# Editing a nanobody against a Paenibacillus DUF3889 protein

The target was a DUF3889 domain-containing protein from an unclassified Paenibacillus.

Target sequence (possibly a single domain): MYTLLDYKYIGKSNVAPGVVQQQFRFWVKKDGAEFPLIVSIRYDPVTEKVFTILMEQENRGTLRIL

Starting nanobody, numbered sequentially rather than by an antibody scheme: QVQLVESGGGLVQAGGSLRLSCAVSGRTDGIIFMGWFRQAPGKEREFVATINRLVPFALYADSVKGRFTISRDTAKNMVFLQMNSLKIEDTALYYCAVKRLNDDPSPSSRFGYGYWGQGTQVTVSS

In silico complex, binder last:
């Protein structure tokens, strides 16, 4: 379980027909380390079925898929 | 389309503990946050805590950090609020609420939560 220290809603965009992406930047703490985590959720905007969740650790402007 | 049923409220002495439960049913696959709000007499409904359904993190109001713990059972679509070190000012009607992907994205704003339970009363006495 991550401890959430802060968050920012990045935005919502249409990434393909029938697919919306919401993105959040979360500032989290895990195992004593604090770091930003980018969470991208792609889903069907009509049914709200989730297709994918991508979590990426942001290190010094570089993203790392977790 | 989503139904929420709270339980676990009651009367407790200051310094004591209570555990609230919320059962969530209906169309659950679009829920992104499951949270607790509270309303004391004469005050607006205020954010207490929320947990993300999809990724493993929680957010707390400053007034409850370190005393309250939100948790979830994903298989049962349940959310819980463990309330420790209760204070008289924690006395309120506690609401369970859920936020879906199409709702306003703020995890702590009551205006972004589209479905609410009836509330369960928590009364803290000296």
């Amino acid at each position: 379980m991550y401890t959430l220290l802060d968050y920012k809603y990045i935005g919502k965009s249409n990434v393909a027909p029938g697919v919306v992406q919401q993105q959040f930047r979360f500032w989290v703490k895990k195992d004593g380390a604090e770091f930003p985590l980018i969470v991208s959720i792609r889903y069907d905007p009509v049914t709200e079925k989730v297709f994918t969740i991508l979590m990426e650790q942001e290190n010094r402007g570089t993203l790392r898929i977790l | 389309q989503v139904q929420l049923v709270e339980s676990g409220g009651g009367l407790v002495q200051a310094g004591g503990s209570l555990r609230l439960s919320c059962a969530v049913s209906g169309r659950t696959d679009g829920i992104i946050f499951m949270g607790w709000f509270r309303q004391a007499p004469g005050k607006e409904r205020e954010f207490v805590a929320t947990i993300n359904r999809l990724v493993p993190f929680a957010l707390y109001a400053d007034s409850v950090k370190g005393r309250f713990t939100i948790s979830r059972d994903t298989a049962k679509n349940m959310v819980f609020l463990q309330m420790n070190s209760l204070k008289i000012e924690d006395t309120a009607l506690y609401y369970c609420a859920v936020k879906r992907l199409n709702d306003d994205p703020s995890p702590s704003s009551r205006f972004g939560y589209g479905y609410w339970g009836q509330g369960t009363q928590v009364t803290v006495s000296s």

All structures and binding effects described here were predicted by computation, not measured in a laboratory.

## 1. G30R, S106M and P107K

In the binder's CDR1, Gly30 grazed target Glu48. In CDR3, Ser106 hydrogen-bonded to target Tyr7, and Pro107 rested against the same tyrosine. The variant replacing all three ranked lower than its parent, the starting design, and was dropped. It could not be placed reliably on the target. Long side chains may have crowded sites that had held compact ones, but no single edit could be blamed.

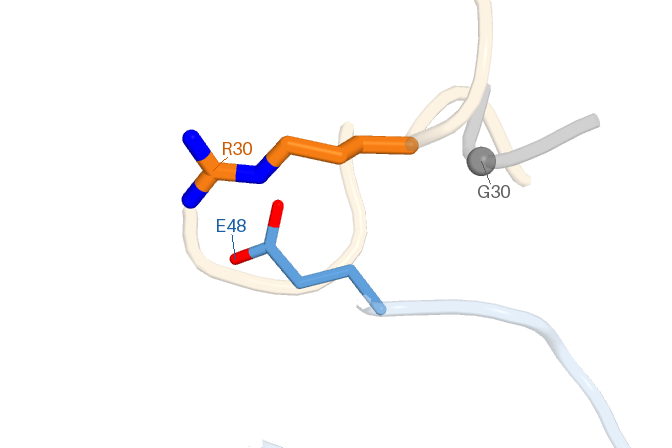
G30R near target Glu48, with the old side chain gray, the new one orange and target residues blue. In every panel, a dashed line is a polar contact in that particular model; the discussion ignores those that don't recur across predictions.

## 2. R27H, P56L and R100W

Binder Arg27, in CDR1, hydrogen-bonded to the backbone of target Thr47. Pro56, in CDR2, lay against target Met1 and Tyr2, with a backbone hydrogen bond to the latter, while Arg100, in CDR3, formed a salt bridge with target Glu48. Predicted affinity was lower after these edits, so the parent stayed. No dependable binding geometry emerged. Tryptophan cannot form a salt bridge, which offered one possible explanation.

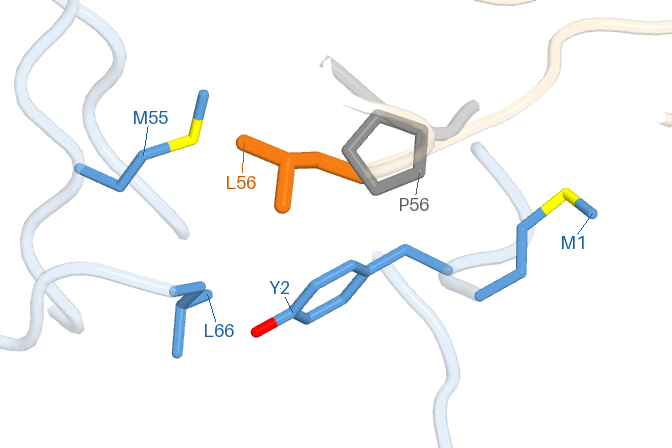
P56L with target Met1, Tyr2, Met55 and Leu66.

## 3. P56M

This edit changed only binder Pro56, the neighbor of target Met1 and Tyr2. The ranking was essentially unchanged, and proline was retained. Methionine still touched target Met1 but lost the Tyr2 contacts, including the backbone bond. Meanwhile, binder Leu54 reached target Val50 and binder Val55 reached target Ile53, so the gains may have offset the losses.

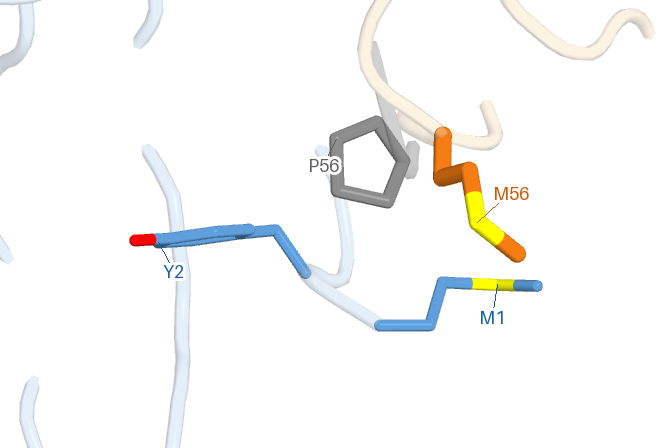
P56M beside target Met1 and Tyr2.

## 4. S108R

Ser108, in the binder's CDR3, lay at the fringe of the interface, just brushing target Tyr7. Arginine left predicted affinity about the same and was not adopted. It too only brushed Tyr7, and the hydrogen bond from binder Ser106 to that tyrosine disappeared. That bond therefore seemed to contribute little.

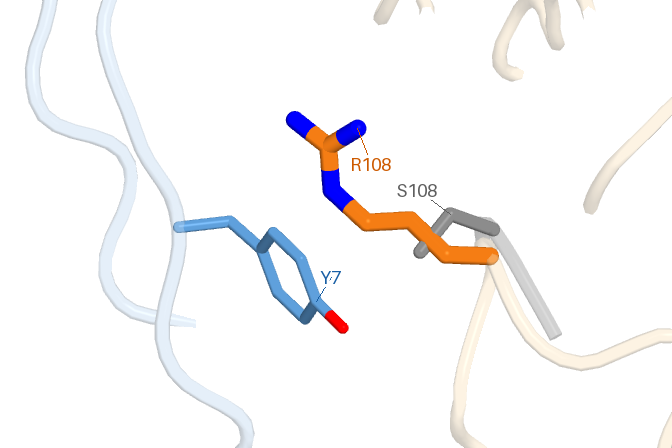
S108R near target Tyr7.

## 5. D29S and S106N

Binder Asp29, in CDR1, made glancing contact with target Glu48 and Val50, and binder Ser106 hydrogen-bonded to target Tyr7. The variant ranked level with the parent, which remained in place. Ser29 made the same light contacts as aspartate, and Asn106 preserved the hydrogen bond. Each polar replacement apparently did much the same job as the original.

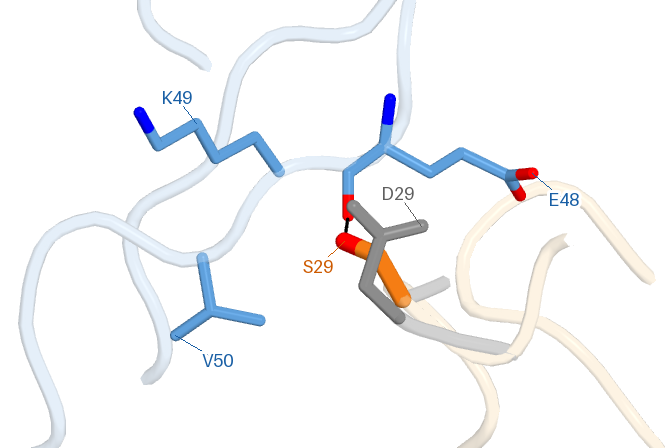
D29S near target Glu48, Lys49 and Val50.

## 6. P56Y

An aromatic side chain replaced binder Pro56, next to target Met1 and Tyr2. There was no appreciable change in rank, and the edit was not kept. Like methionine, tyrosine held the Met1 contact and gave up those with Tyr2. Position 56 thus appeared tolerant of larger side chains, making P56L a less likely cause of the decline in variant 2.

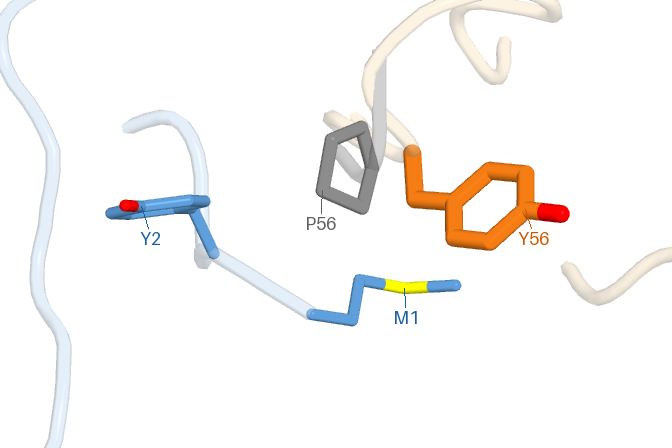
P56Y beside target Met1 and Tyr2.

## 7. R100F and L101F

Binder Arg100 paired with target Glu48. Its CDR3 neighbor Leu101 nestled against target Ile41 and Tyr43, while its backbone hydrogen-bonded to target Gln22, Tyr43 and Glu48. With phenylalanine at both positions, the design ranked lower and was discarded. Its placement on the target was uncertain. The edits removed a positive charge and put a rigid ring in leucine's place, and either could have disturbed the fit.

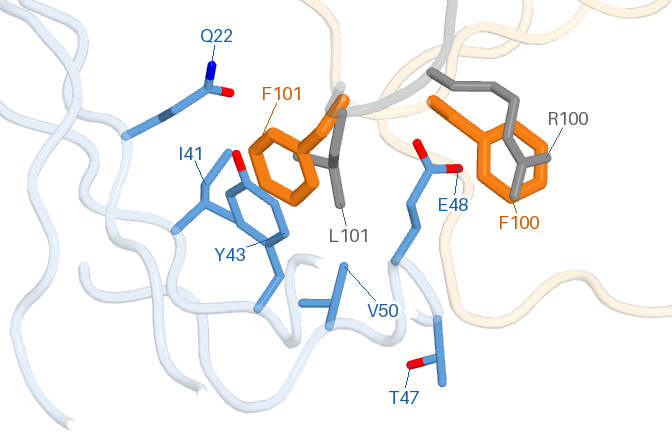
L101F and R100F with target Gln22, Ile41, Tyr43, Thr47, Glu48 and Val50.

## 8. L59P and R100M

Leu59, in the binder's CDR2, lay against target Leu4, and binder Arg100 supplied the salt bridge to target Glu48. This pair of edits gave lower predicted affinity and was set aside. The model found no trustworthy arrangement of the complex. Methionine approaches arginine's length but lacks its charge, while proline restricts the backbone and removes an amide hydrogen. Both were plausible causes.

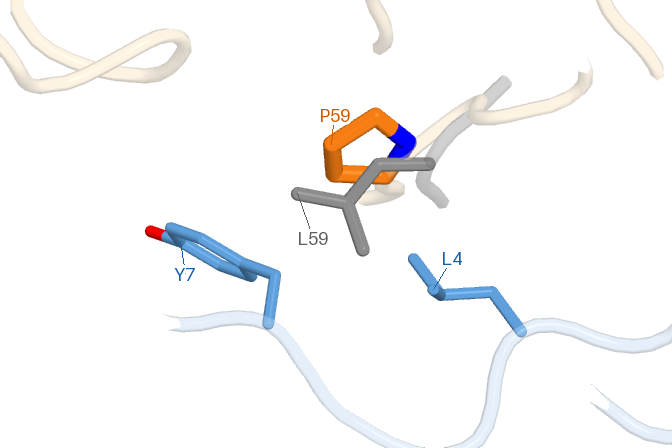
L59P near target Leu4 and Tyr7.

## 9. I32L, L59I and L101K

The edited binder residues all made hydrophobic contacts: Ile32 of CDR1 with target Phe24, Leu59 with target Leu4, and Leu101 with target Ile41 and Tyr43. The variant ranked below the parent and went no further. Its binding mode was unresolved. Two edits merely exchanged isomers, whereas L101K brought a charge to a largely nonpolar patch, making it the likeliest, though unproven, cause.

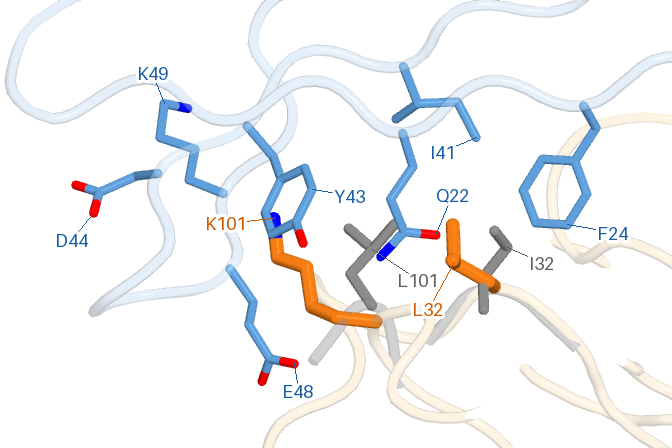
L101K and I32L, with the variant overlaid on the parent's pose, near target residues including Gln22, Phe24, Ile41, Tyr43 and Glu48.

## 10. P107L

Binder Pro107, which rested against target Tyr7, was changed to leucine. Predicted affinity was higher, and this variant became the parent. Leu107 itself had no persistent contact with the target in this model. Binder Leu54 exchanged target Ile41 for Val50, and binder Ile32 lost target Phe24. These contacts did not explain the gain, although removing proline's constraint may have let CDR3 settle differently.

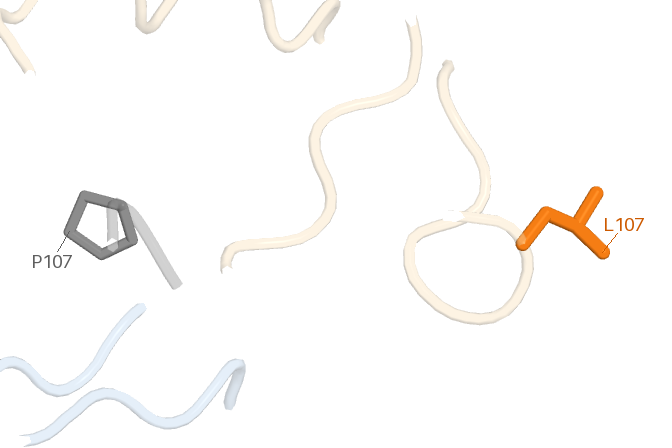
P107L, with the earlier binder overlaid on the variant's pose and no target residue close enough to draw.

## 11. F57V, A58I and N102S

In the parent's CDR2, Phe57 contacted target Tyr2, Phe26, Leu37, Val39 and Met55, while Ala58 only skimmed Tyr2. In CDR3, Asn102 lay against target Glu48 and hydrogen-bonded to it and to the backbone of target Pro45. The variant ranked higher, and all three edits were carried forward.

The smaller Val57 touched target Tyr2, Leu4 and Phe26. Ile58 met target Met1 and formed backbone-to-backbone hydrogen bonds with target Tyr2 and Leu4, while binder Pro56 gained target Met55. Ser102 bonded to Glu48 through both backbone and side chain. Valine and isoleucine favor extended backbones, so CDR2 may have paired more readily with the target's first strand, but the edits' contributions were not separated here.

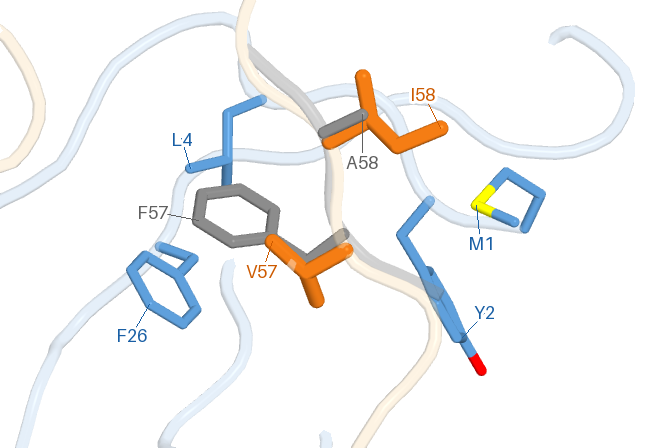
F57V and A58I, with the earlier binder overlaid on the variant's pose, beside target Met1, Tyr2, Leu4 and Phe26.

## 12. I58A

This edit returned binder Ile58, which touched target Met1 and paired with the backbone of Tyr2 and Leu4, to alanine. Predicted affinity hardly moved, and isoleucine stayed. Alanine preserved the backbone bonds, and binder Ile51 took up contact with Met1, although binder Pro105 lost target Phe24. The strand pairing evidently did not need isoleucine, so the previous gain probably came from F57V, N102S or both.

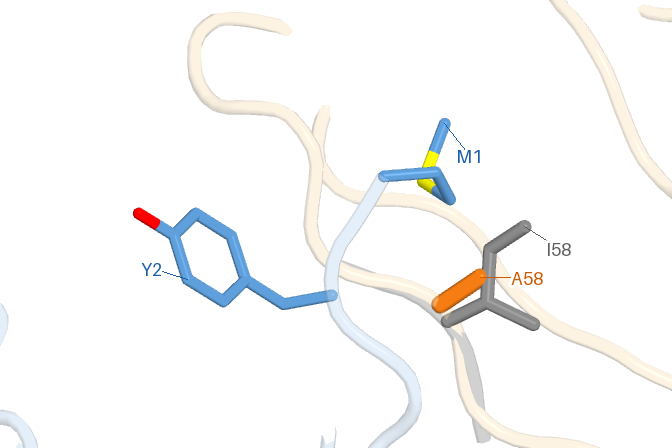
I58A beside target Met1 and Tyr2.

## 13. G112E

Gly112, in the binder's CDR3, had no regular contact with the target. With glutamate there, the variant ranked far lower and was rejected. Glu112 also stayed clear of the target, yet binder Arg27 lost its bond to target Thr47 and binder Val55 lost target Ile53, while binder Leu54 regained target Ile41. The effect was presumably indirect: glycine permits backbone angles that other residues resist, and the loop may have needed them.

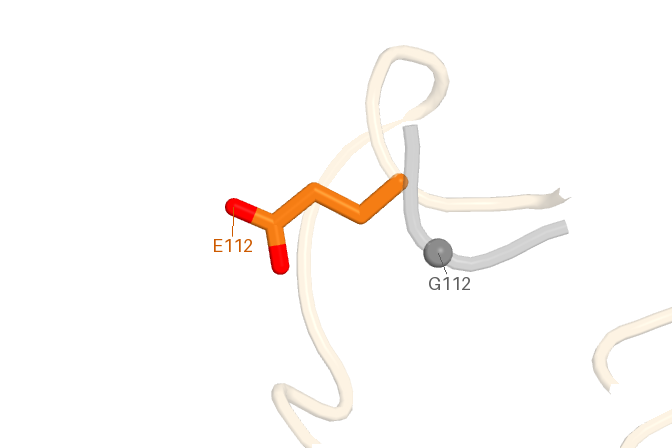
G112E, with no target residue near enough to be shown.

## 14. D29S and I32N

In this parent's CDR1, Asp29 lay against target Lys49, and Ile32 only grazed target Ile41. The two edits together gave higher predicted affinity, making this variant the new parent.

Both new side chains touched the target lightly, Ser29 at Thr47, Glu48 and Val50, and Asn32 at Gln22, Phe24 and Ile41. Elsewhere, binder Ile51, Val55 and Arg100 gained close contact with target Met1, Val39 and Glu48, respectively. Binder Gly30 lost a backbone bond to Glu48, and binder Leu54 and Val55 left target Val50 and Ile53. The benefit may have come from this resettling of the loops. Variant 5, which included D29S, had shown no gain, hinting at I32N, but it had a different parent.

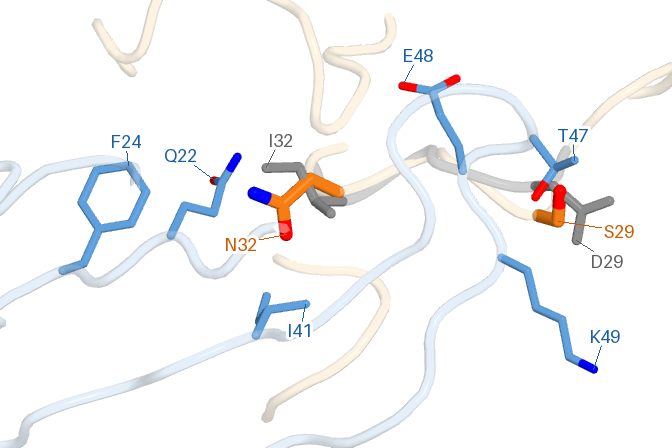
D29S and I32N with target Gln22, Phe24, Ile41, Thr47, Glu48 and Lys49.

## 15. R100N

Binder Arg100, lying against target Glu48 and forming a salt bridge with it, was now edited alone. Predicted affinity was much lower, so arginine was kept. The short, neutral asparagine scarcely reached Glu48, and a new contact between binder Leu54 and target Val50 did not compensate. A need for a long, positively charged side chain would also account for the lower ranks of the variants carrying tryptophan, phenylalanine or methionine here.

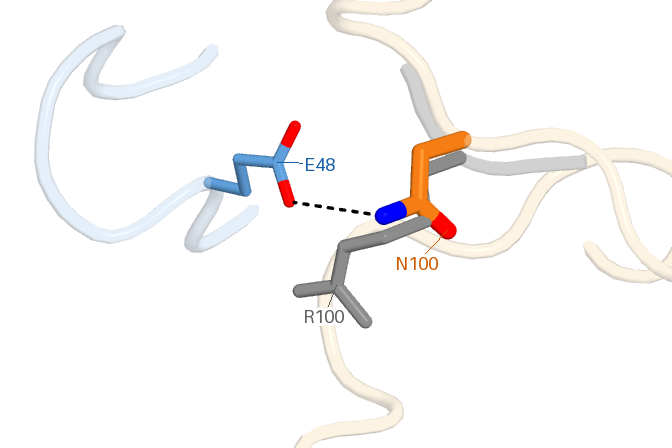
R100N near target Glu48.

## 16. N32I, V55L and V57F

Binder Asn32 lightly touched target Gln22, Phe24 and Ile41. In CDR2, Val55 lay against target Val39 and Met55, and Val57 against target Leu4 and Phe26. The variant ranked far below the parent and was abandoned.

Ile32 made no lasting contact, Leu55 shifted to target Ile53 and Leu66, and Phe57 spread across target Tyr2, Leu4, Phe26, Leu37, Val39 and Met55. Despite some gains elsewhere, binder Pro56, Arg100 and Leu101 lost their packing against target Met55, Glu48 and Ile41, respectively. The bulkier CDR2 may have displaced the rest of the interface, although the edits were not isolated. Phenylalanine's broader contacts did not ensure a better design.

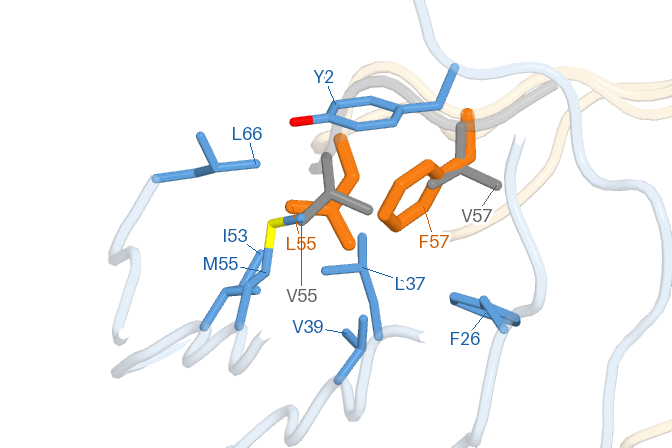
V57F and V55L with target Tyr2, Phe26, Leu37, Val39, Ile53, Met55 and Leu66.

## 17. L101N

Binder Leu101 rested on target Ile41 and Tyr43, and its backbone hydrogen-bonded to target Gln22. Asparagine gave much lower predicted affinity and was not retained. It kept only a faint contact with Gln22. Binder Ser102 also lost its backbone bond to target Glu48, and binder Ile51 and Leu107 lost target Met1 and Phe24. Asparagine is close to leucine in size but polar, so this site probably needed a hydrophobic side chain. The earlier lysine and phenylalanine variants were consistent with a preference for an aliphatic one.

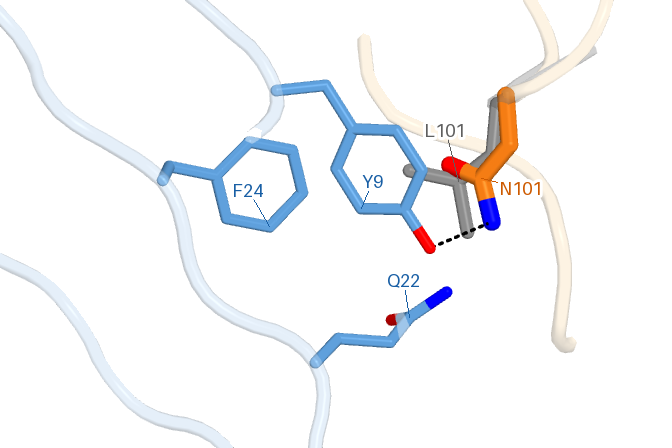
L101N, with the earlier binder overlaid on the variant's pose, near target Tyr9, Gln22 and Phe24.

## 18. L54K, L59P and S102Y

In CDR2, binder Leu54 contacted target Ile41 and Ile53, and Leu59 contacted target Leu4 and Tyr7. In CDR3, Ser102 hydrogen-bonded to target Glu48. These edits ranked the design far lower, leaving the parent unchanged. No credible complex was obtained. A charge between isoleucines, a proline beside the strand pairing and a large ring in serine's place could each have contributed.

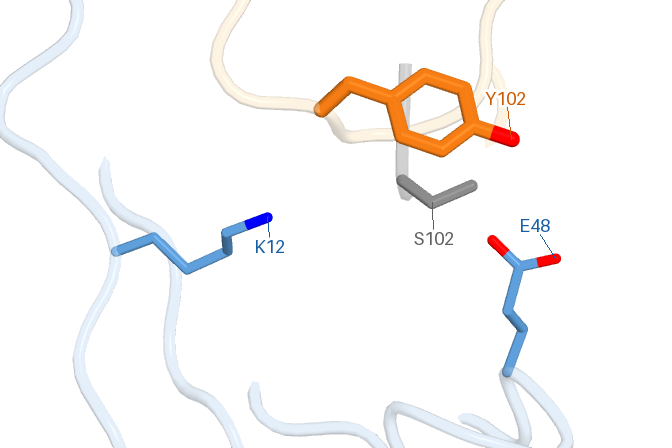
S102Y, with the variant overlaid on the parent's pose, near target Lys12 and Glu48.

## The final design and the target's preferences

The best design overall was variant 14, carrying D29S, I32N, F57V, A58I, N102S and P107L. It ranked far higher than the starting nanobody, although its interface was modelled with only moderate confidence.

Final sequence: QVQLVESGGGLVQAGGSLRLSCAVSGRTSGINFMGWFRQAPGKEREFVATINRLVPVILYADSVKGRFTISRDTAKNMVFLQMNSLKIEDTALYYCAVKRLSDDPSLSSRFGYGYWGQGTQVTVSS

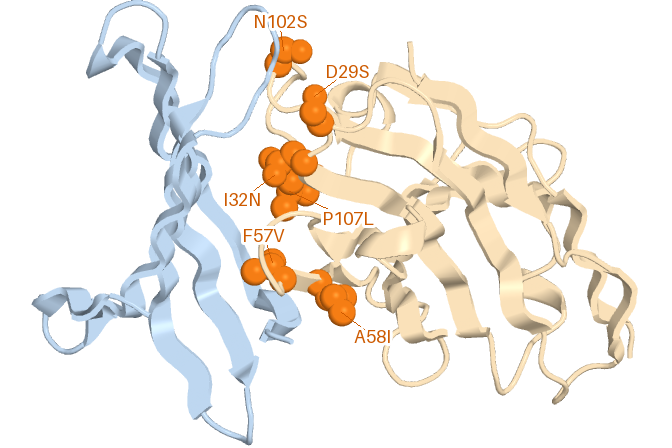
The whole final complex, with the target pale blue, the binder pale orange and side chains that differ from the start shown as orange spheres.

The predictions most clearly favored two CDR3 residues: a positively charged Arg100 facing target Glu48, and an aliphatic Leu101 against target Ile41 and Tyr43. Around them, a small polar Ser102 also bonded to Glu48, Pro105 met target Tyr9, and Leu107 contacted target Tyr7 and Phe24 in the final model. In CDR1, Arg27 bonded to the backbone of target Thr47, and the favored design had small polar residues at 29 and 32.

In CDR2, the predictions favored backbone pairing with target Tyr2 and Leu4, flanked by modest hydrophobic side chains. Binder Leu54 covered target Ile41 and Ile53, Val55 covered Val39 and Met55, Val57 covered Leu4 and Phe26, and Leu59 covered Leu4 and Tyr7. Binder positions 56, 58, 106 and 108 tolerated some variation.

On the evidence of single edits, the predictions argued against removing the charge at binder position 100, making 101 polar, or replacing Gly112 with glutamate. Less certainly, because these changes came in combination, they disfavored proline at 59, lysine at 54 and added bulk at 55, 57 or 102.